Designing a minibinder against a Campylobacterota plasmid stabilization protein

How can a small protein cover a surface where greasy side chains sit among charged ones? This mostly helical site, on a plasmid stabilization protein from Campylobacterota, mixes leucines, isoleucine and proline with lysines and glutamates. Burying nonpolar surface generally pays, while burying a charge without a partner costs energy.

The target sequence, possibly one domain of the protein: MTIEKKPKFLKALTGILLYISKDKKSAAIDFENELNRKIEDLVHFPLKYRSSYYFEDGAYRDMIYNGYTIIYKVEKEKILILEIFKWQNK

The starting binder, a helical design of 88 residues: NEEEEEEEDEALSSLLEQLEEIKQKLEALRSGKGSKKARAEAKAELEDEISSFYTEAIALYFRFEDEDANNRIAKAFKIANRLISALQ

Computed backbone of the complex, before any changes:
């Protein structure tokens, strides 16, 4: 089972990392490293997180990390990392 | 030092070549030529190449300490973002 990070996720991730880096580059490195560890762990526990609030299909899952939502989809041979965004309270 | 600076220049140049290749492939894909199957396969391949570009660009952004190099990589991100928006 493999991880595929899709362009929409990577585009959003780069924006988040650049934002964090303006304050402290080491914090952006820590954010990416920890997020990557959580994503790689999905190979062992693909259904660890709850079904997505944004999709009716139970193959779509929502991981919460550091106030961000990561939407991923579990397929037979691979896990697709689809989106990342911050839950907004404004 | 000169060895470190040369390695950074080569990596950045390679990254920018990757981006130009993606741009050219996107333009070809948007021409609408080829079968539905061939275009779908080309789109999937292009998405993989875009993902590889972002992954490498992120790695280089954190590896380089030079502000000028980081600004050039950030500019490359902005170009890639526009290309992806055009793909969708």
């Amino acid at each position: 089972m493999t991880i595929e990070k899709k362009p929409k996720f990577l585009k959003a991730l780069t924006g988040i990392l650049l934002y964090i880096s303006k304050d402290k580059k080491s914090a952006a490195i820590d954010f990416e490293n920890e997020l990557n560890r959580k994503i790689e762990d999905l190979v062992h526990f693909p259904l660890k997180y709850r079904s997505s609030y944004y999709f009716e299909d139970g193959a779509y899952r929502d991981m919460i990390y550091n106030g961000y939502t990561i939407i991923y989809k579990v397929e037979k041979e691979k896990i697709l990392i689809l989106e990342i965004f911050k839950w907004q309270n404004k | 030092n000169e060895e470190e600076e040369e390695e950074e220049d080569e990596a950045l140049s390679s990254l920018l070549e990757q981006l130009e290749e993606i741009k050219q492939k996107l333009e070809a894909l948007r021409s609408g030529k080829g079968s539905k199957k061939a275009r779908a396969e080309a789109k999937a391949e292009l998405e993989d190449e875009i993902s590889s570009f972002y992954t490498e660009a992120i790695a280089l952004y954190f590896r380089f300490e030079d502000e000028d190099a980081n600004n050039r990589i950030a500019k490359a991100f902005k170009i890639a973002n526009r290309l992806i928006s055009a793909l969708q």

All structures and outcomes here are computed, so even the most plausible effect on binding is an unmeasured prediction. Each step makes one mutation in the binder and is compared with the reference, the best design so far.

Step 1. The binder's Ser51, in helix 2, hydrogen bonds to the backbone of target Lys5. What follows from mutating Ser51 to Trp?

Result. The mutation is computed to be strongly unfavorable, and Ser51 stays. No reliable bound arrangement emerges. Tryptophan probably both forfeits the hydrogen bond and crowds the target backbone.

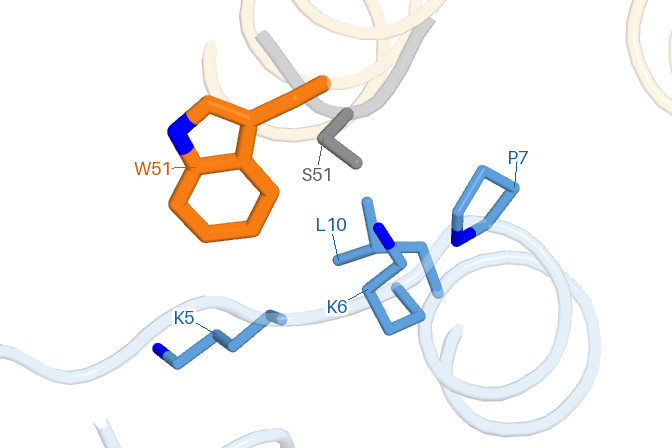
Ser51 to Trp, with the old side chain gray, the new one orange, and target Lys5, Lys6, Pro7 and Leu10 blue. Only one of the repeated predictions is pictured each time, with dashes for its possible hydrogen bonds; only those that persist from model to model count as bonds in the text.

Step 2. Ile84, in binder helix 3, only grazes target Pro7 and Lys11. How does Ile84 to Phe fare?

Result. The variant is predicted to bind better and becomes the reference. Phe84 rests against target Pro7, Lys8 and Lys11, suggesting that the ring reaches nonpolar surface that isoleucine mostly misses. Elsewhere, binder Phe62 gains contact with target Glu32, while binder Ile50 eases off Pro7.

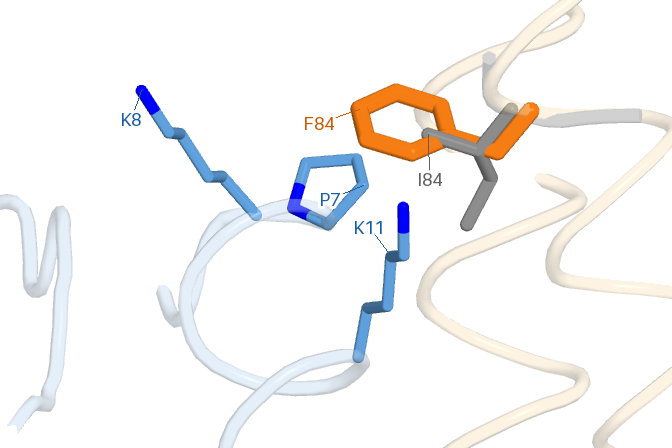
Ile84 to Phe beside target Pro7, Lys8 and Lys11.

Step 3. Asn70, in binder helix 3, hydrogen bonds to target Lys25. What does Asn70 to Leu do?

Result. Predicted binding is about the same, so Asn70 remains. Leucine merely brushes Lys25, and binder Tyr61 stops packing against that lysine. The hydrogen bond apparently adds little, perhaps because water can replace it.

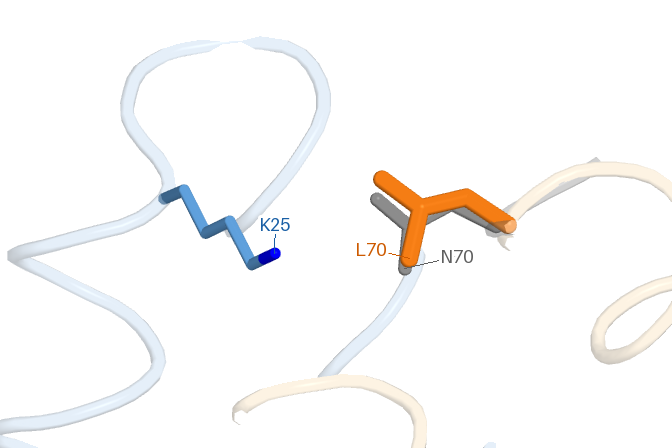
Asn70 to Leu beside target Lys25.

Step 4. Glu10, in binder helix 1, has no lasting contact with the target. What comes of Glu10 to Ala?

Result. The mutation is computed to be neutral and is not kept. Alanine makes no lasting contact either, as fits a position outside the interface.

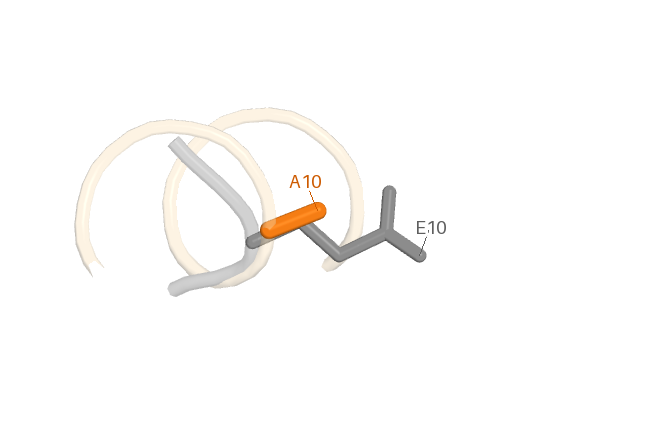
Glu10 to Ala, with no target residue near enough to draw.

Step 5. Ile50, in binder helix 2, now touches target Pro7 only lightly. How does Ile50 to Met compare?

Result. Predicted binding hardly moves, and the reference stands. Methionine finds no consistent partner on the target, so the light touch on Pro7 seems dispensable.

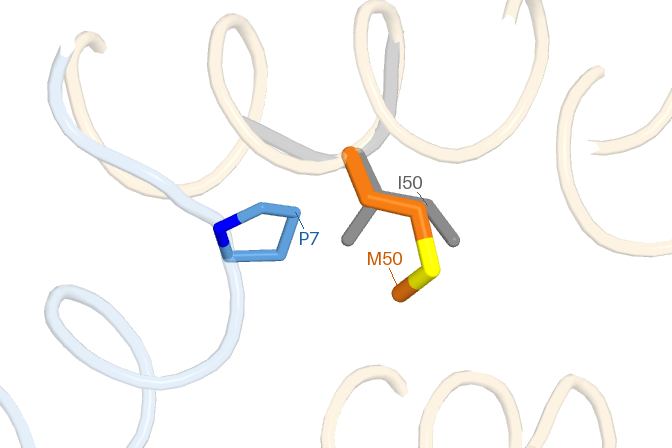
Ile50 to Met near target Pro7.

Step 6. Phe64, in a binder loop, hydrogen bonds through its backbone to target Lys25. What is the effect of Phe64 to Tyr?

Result. The variant is predicted to bind about equally well and is set aside. Tyr64 keeps the same bond, which does not involve the side chain.

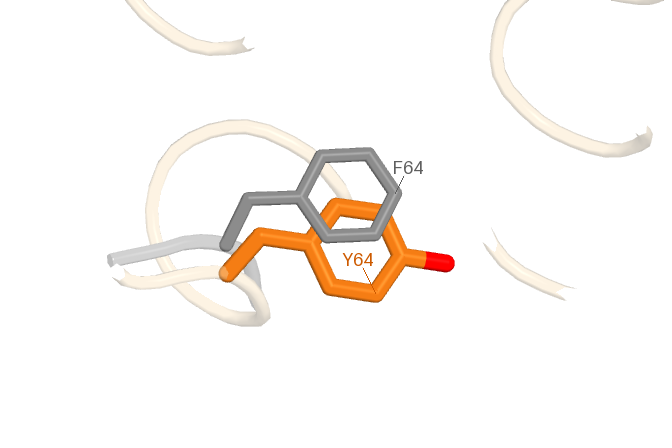
Phe64 to Tyr, with no target residue close enough to show.

Step 7. Binder Ile50 still just reaches target Pro7. What about Ile50 to Tyr?

Result. This is a far poorer predicted binder, so Ile50 stays. Tyrosine does lie against Pro7, and the contacts do not explain the loss. Since flexible methionine is tolerated, a rigid, bulky ring may fit badly here.

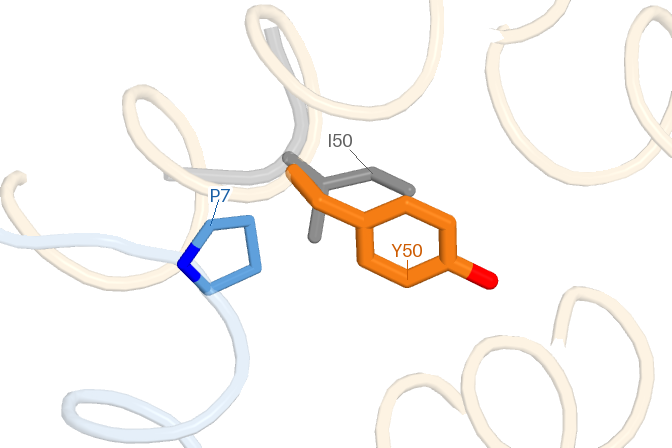
Ile50 to Tyr near target Pro7.

Step 8. Asn81, in binder helix 3, lies against target Lys11. What happens on changing Asn81 to Thr?

Result. The mutation is predicted to weaken binding and is dropped. Threonine also contacts Lys11, leaving the cause unclear. Its branching next to the backbone may suit this helical position less well.

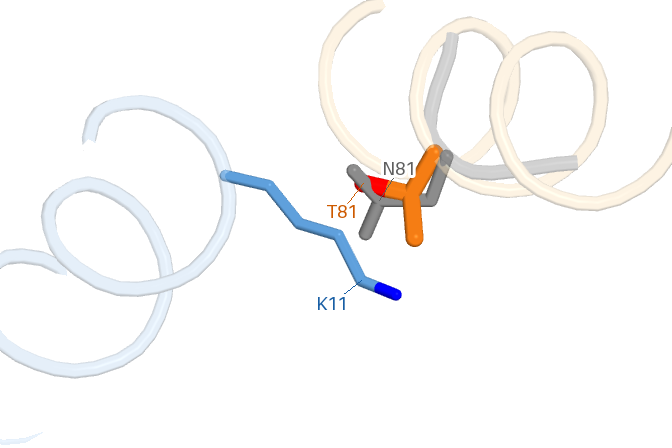
Asn81 to Thr beside target Lys11.

Step 9. Ser85, in binder helix 3, hydrogen bonds to target Lys11 in the starting design but scarcely meets it in the reference. How does Ser85 to Asp fare?

Result. The mutation is computed to be favorable and joins Phe84 in the reference. Asp85 forms a salt bridge with Lys11. A negative carboxylate likely holds the positive lysine more firmly than a neutral hydroxyl can.

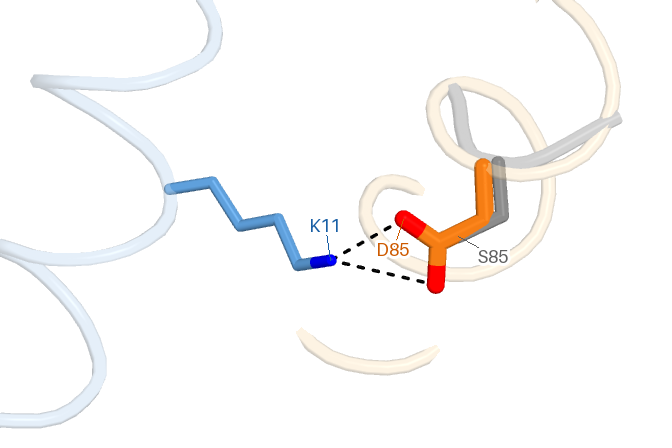
Ser85 to Asp beside target Lys11.

Step 10. Binder Phe84 covers target Pro7, Lys8 and Lys11. With Asp85 present, what does reverting Phe84 to Ile do?

Result. The variant is predicted to bind much worse, and Phe84 is retained. Isoleucine keeps only Pro7. Binder Tyr61, Phe62 and Asn70 also lose interactions with target Ser21, Glu32 and Lys25, respectively, so the ring may help seat the whole interface.

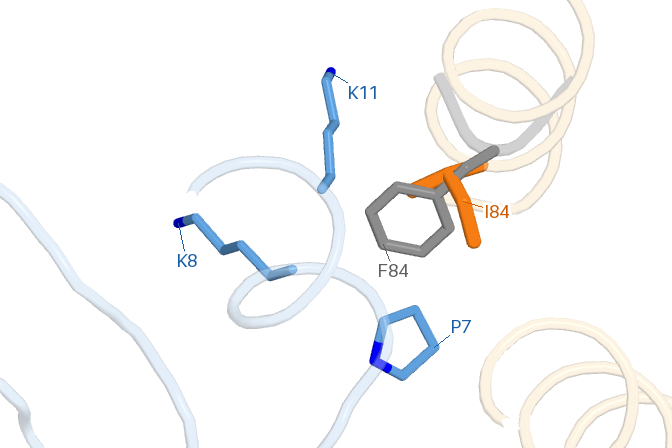
Phe84 to Ile beside target Pro7, Lys8 and Lys11.

Step 11. Tyr54, in binder helix 2, nestles against target Leu10, Lys11 and Thr14. What follows from Tyr54 to Glu?

Result. The mutation is predicted to weaken binding greatly and is rejected. The binder can no longer be placed with confidence. Although glutamate could in principle pair with Lys11, it probably sacrifices broad packing and puts a charge against nonpolar surface.

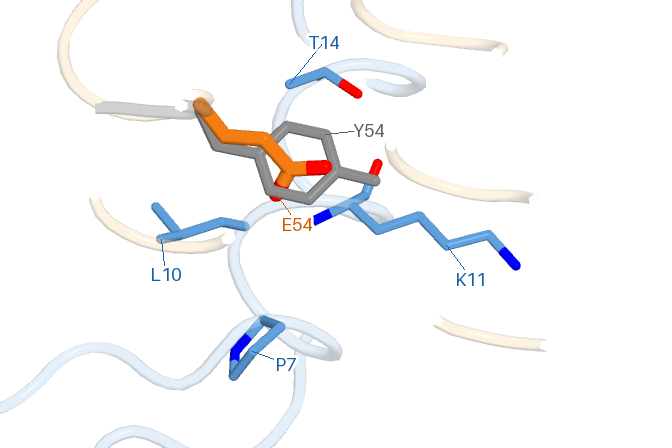
Tyr54 to Glu, overlaid on the earlier design's pose, with target Pro7, Leu10, Lys11 and Thr14.

Step 12. Ile58, in binder helix 2, contacts target Thr14 and Leu17. How does Ile58 to Val compare?

Result. The variant is a poorer predicted binder, so Ile58 stays. Valine keeps Thr14 but misses Leu17, and binder Tyr54, Tyr61 and Phe62 each lose some packing. Isoleucine's extra carbon seems to supply useful reach.

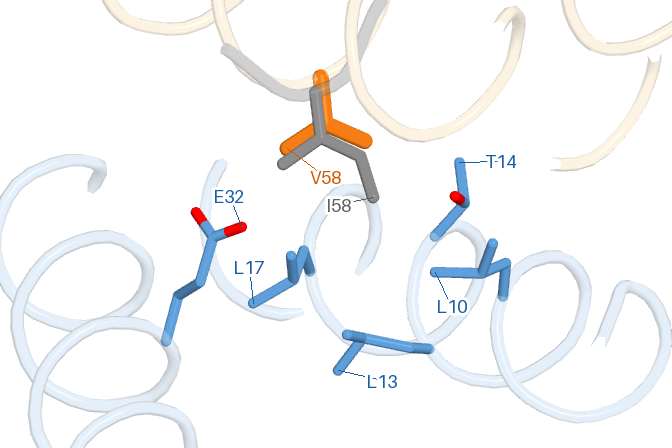
Ile58 to Val among target Leu10, Leu13, Thr14, Leu17 and Glu32.

Step 13. Tyr61, in binder helix 2, lies against target Leu18, Ser21 and Lys25, hydrogen bonding to Ser21 and, through its backbone, to Lys25. What does Tyr61 to Leu do?

Result. The mutation is computed to be roughly neutral and is not adopted. Leucine retains only Leu18, and binder Asn70 loses its bond to Lys25. Binder Ile58 gains target Leu13, which may compensate, or the lost polar contacts may be worth little.

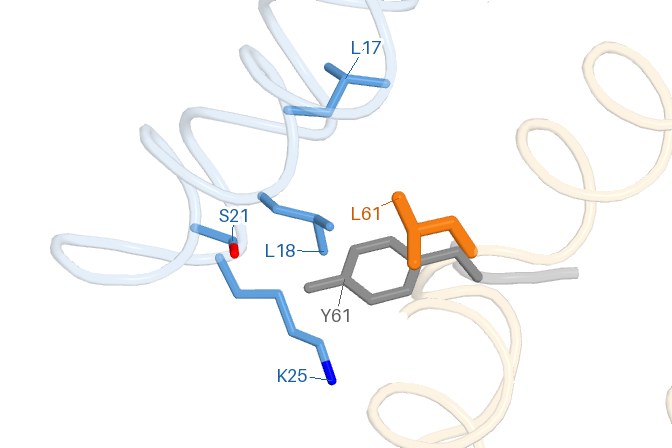
Tyr61 to Leu beside target Leu17, Leu18, Ser21 and Lys25.

Step 14. Phe62, in binder helix 2, touches target Leu17, Lys25, Ala28, Ile29 and Glu32. What comes of Phe62 to Leu?

Result. The mutation is predicted to strengthen binding and enters the reference. Leu62 keeps Ala28, Ile29 and Glu32, while binder Ile58 gains target Leu13. The smaller side chain perhaps lets helix 2 settle more snugly.

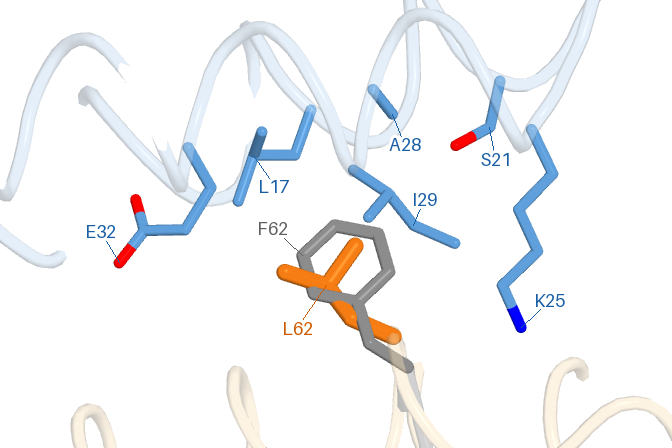
Phe62 to Leu among target Leu17, Ser21, Lys25, Ala28, Ile29 and Glu32.

Step 15. In the binder loop, Phe64 still makes its backbone hydrogen bond to target Lys25. What about Phe64 to Ile?

Result. Predicted binding is essentially unchanged, and Phe64 remains. The bond persists, as with tyrosine, suggesting that the backbone matters more here than the side chain.

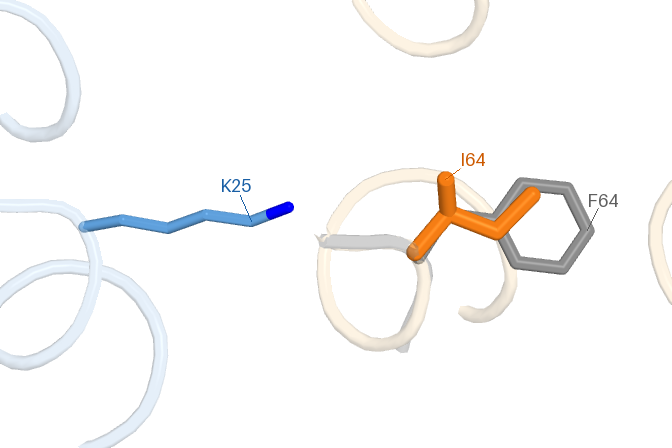
Phe64 to Ile near target Lys25.

Step 16. Phe77, in binder helix 3, rests on target Thr14 and Leu18. What is the effect of Phe77 to Thr?

Result. The variant is a comparable predicted binder, and the reference stands. Threonine keeps only Thr14. Binder Glu47 gains contact with target Pro7, while binder Tyr54 leaves Thr14, and binder Tyr61 and Asn70 lose hydrogen bonds to target Ser21 and Lys25. The contacts do not explain why these losses cost so little.

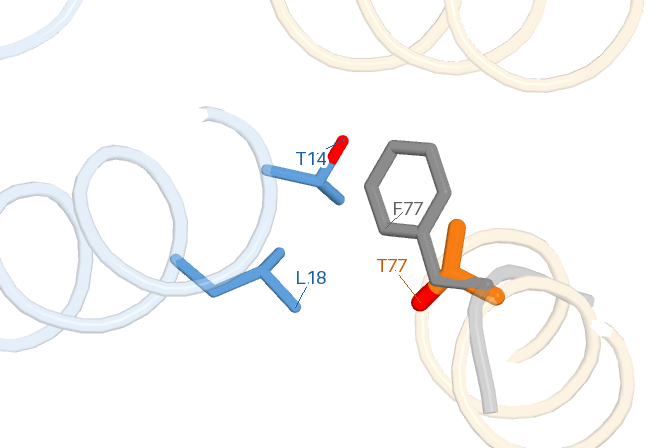
Phe77 to Thr beside target Thr14 and Leu18.

The best design overall comes from step 14 and carries Ile84 to Phe, Ser85 to Asp and Phe62 to Leu. It is predicted to bind far better than the start, with a confidently modelled interface.

Its sequence: NEEEEEEEDEALSSLLEQLEEIKQKLEALRSGKGSKKARAEAKAELEDEISSFYTEAIALYLRFEDEDANNRIAKAFKIANRLFDALQ

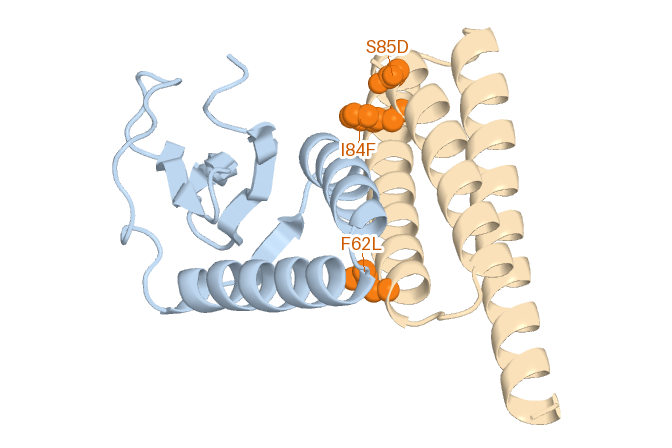
The final complex, with the target pale blue, the binder pale orange and the side chains that differ from the start as orange spheres.

Against this target, the predictions favor a largely nonpolar ridge along binder helix 2: aromatic Tyr54 over target Leu10, Lys11 and Thr14, Ile58 reaching target Leu13 and Leu17, and leucine in preference to phenylalanine at 62, against target Ala28 and Ile29. Small, polar Ser51 suits the backbone of target Lys5. On helix 3, they favor an aromatic ring at 84 over target Pro7 and Lys8, with Asn81 and a negative charge at 85 beside target Lys11.

Binder positions 10, 61, 64, 70 and 77 tolerate the individual substitutions tried. The predictions argue against tryptophan at 51, tyrosine at 50, glutamate at 54, valine at 58, threonine at 81 and a return to isoleucine at 84. They favor matching each side chain's size and charge to its patch of target over simply adding contacts.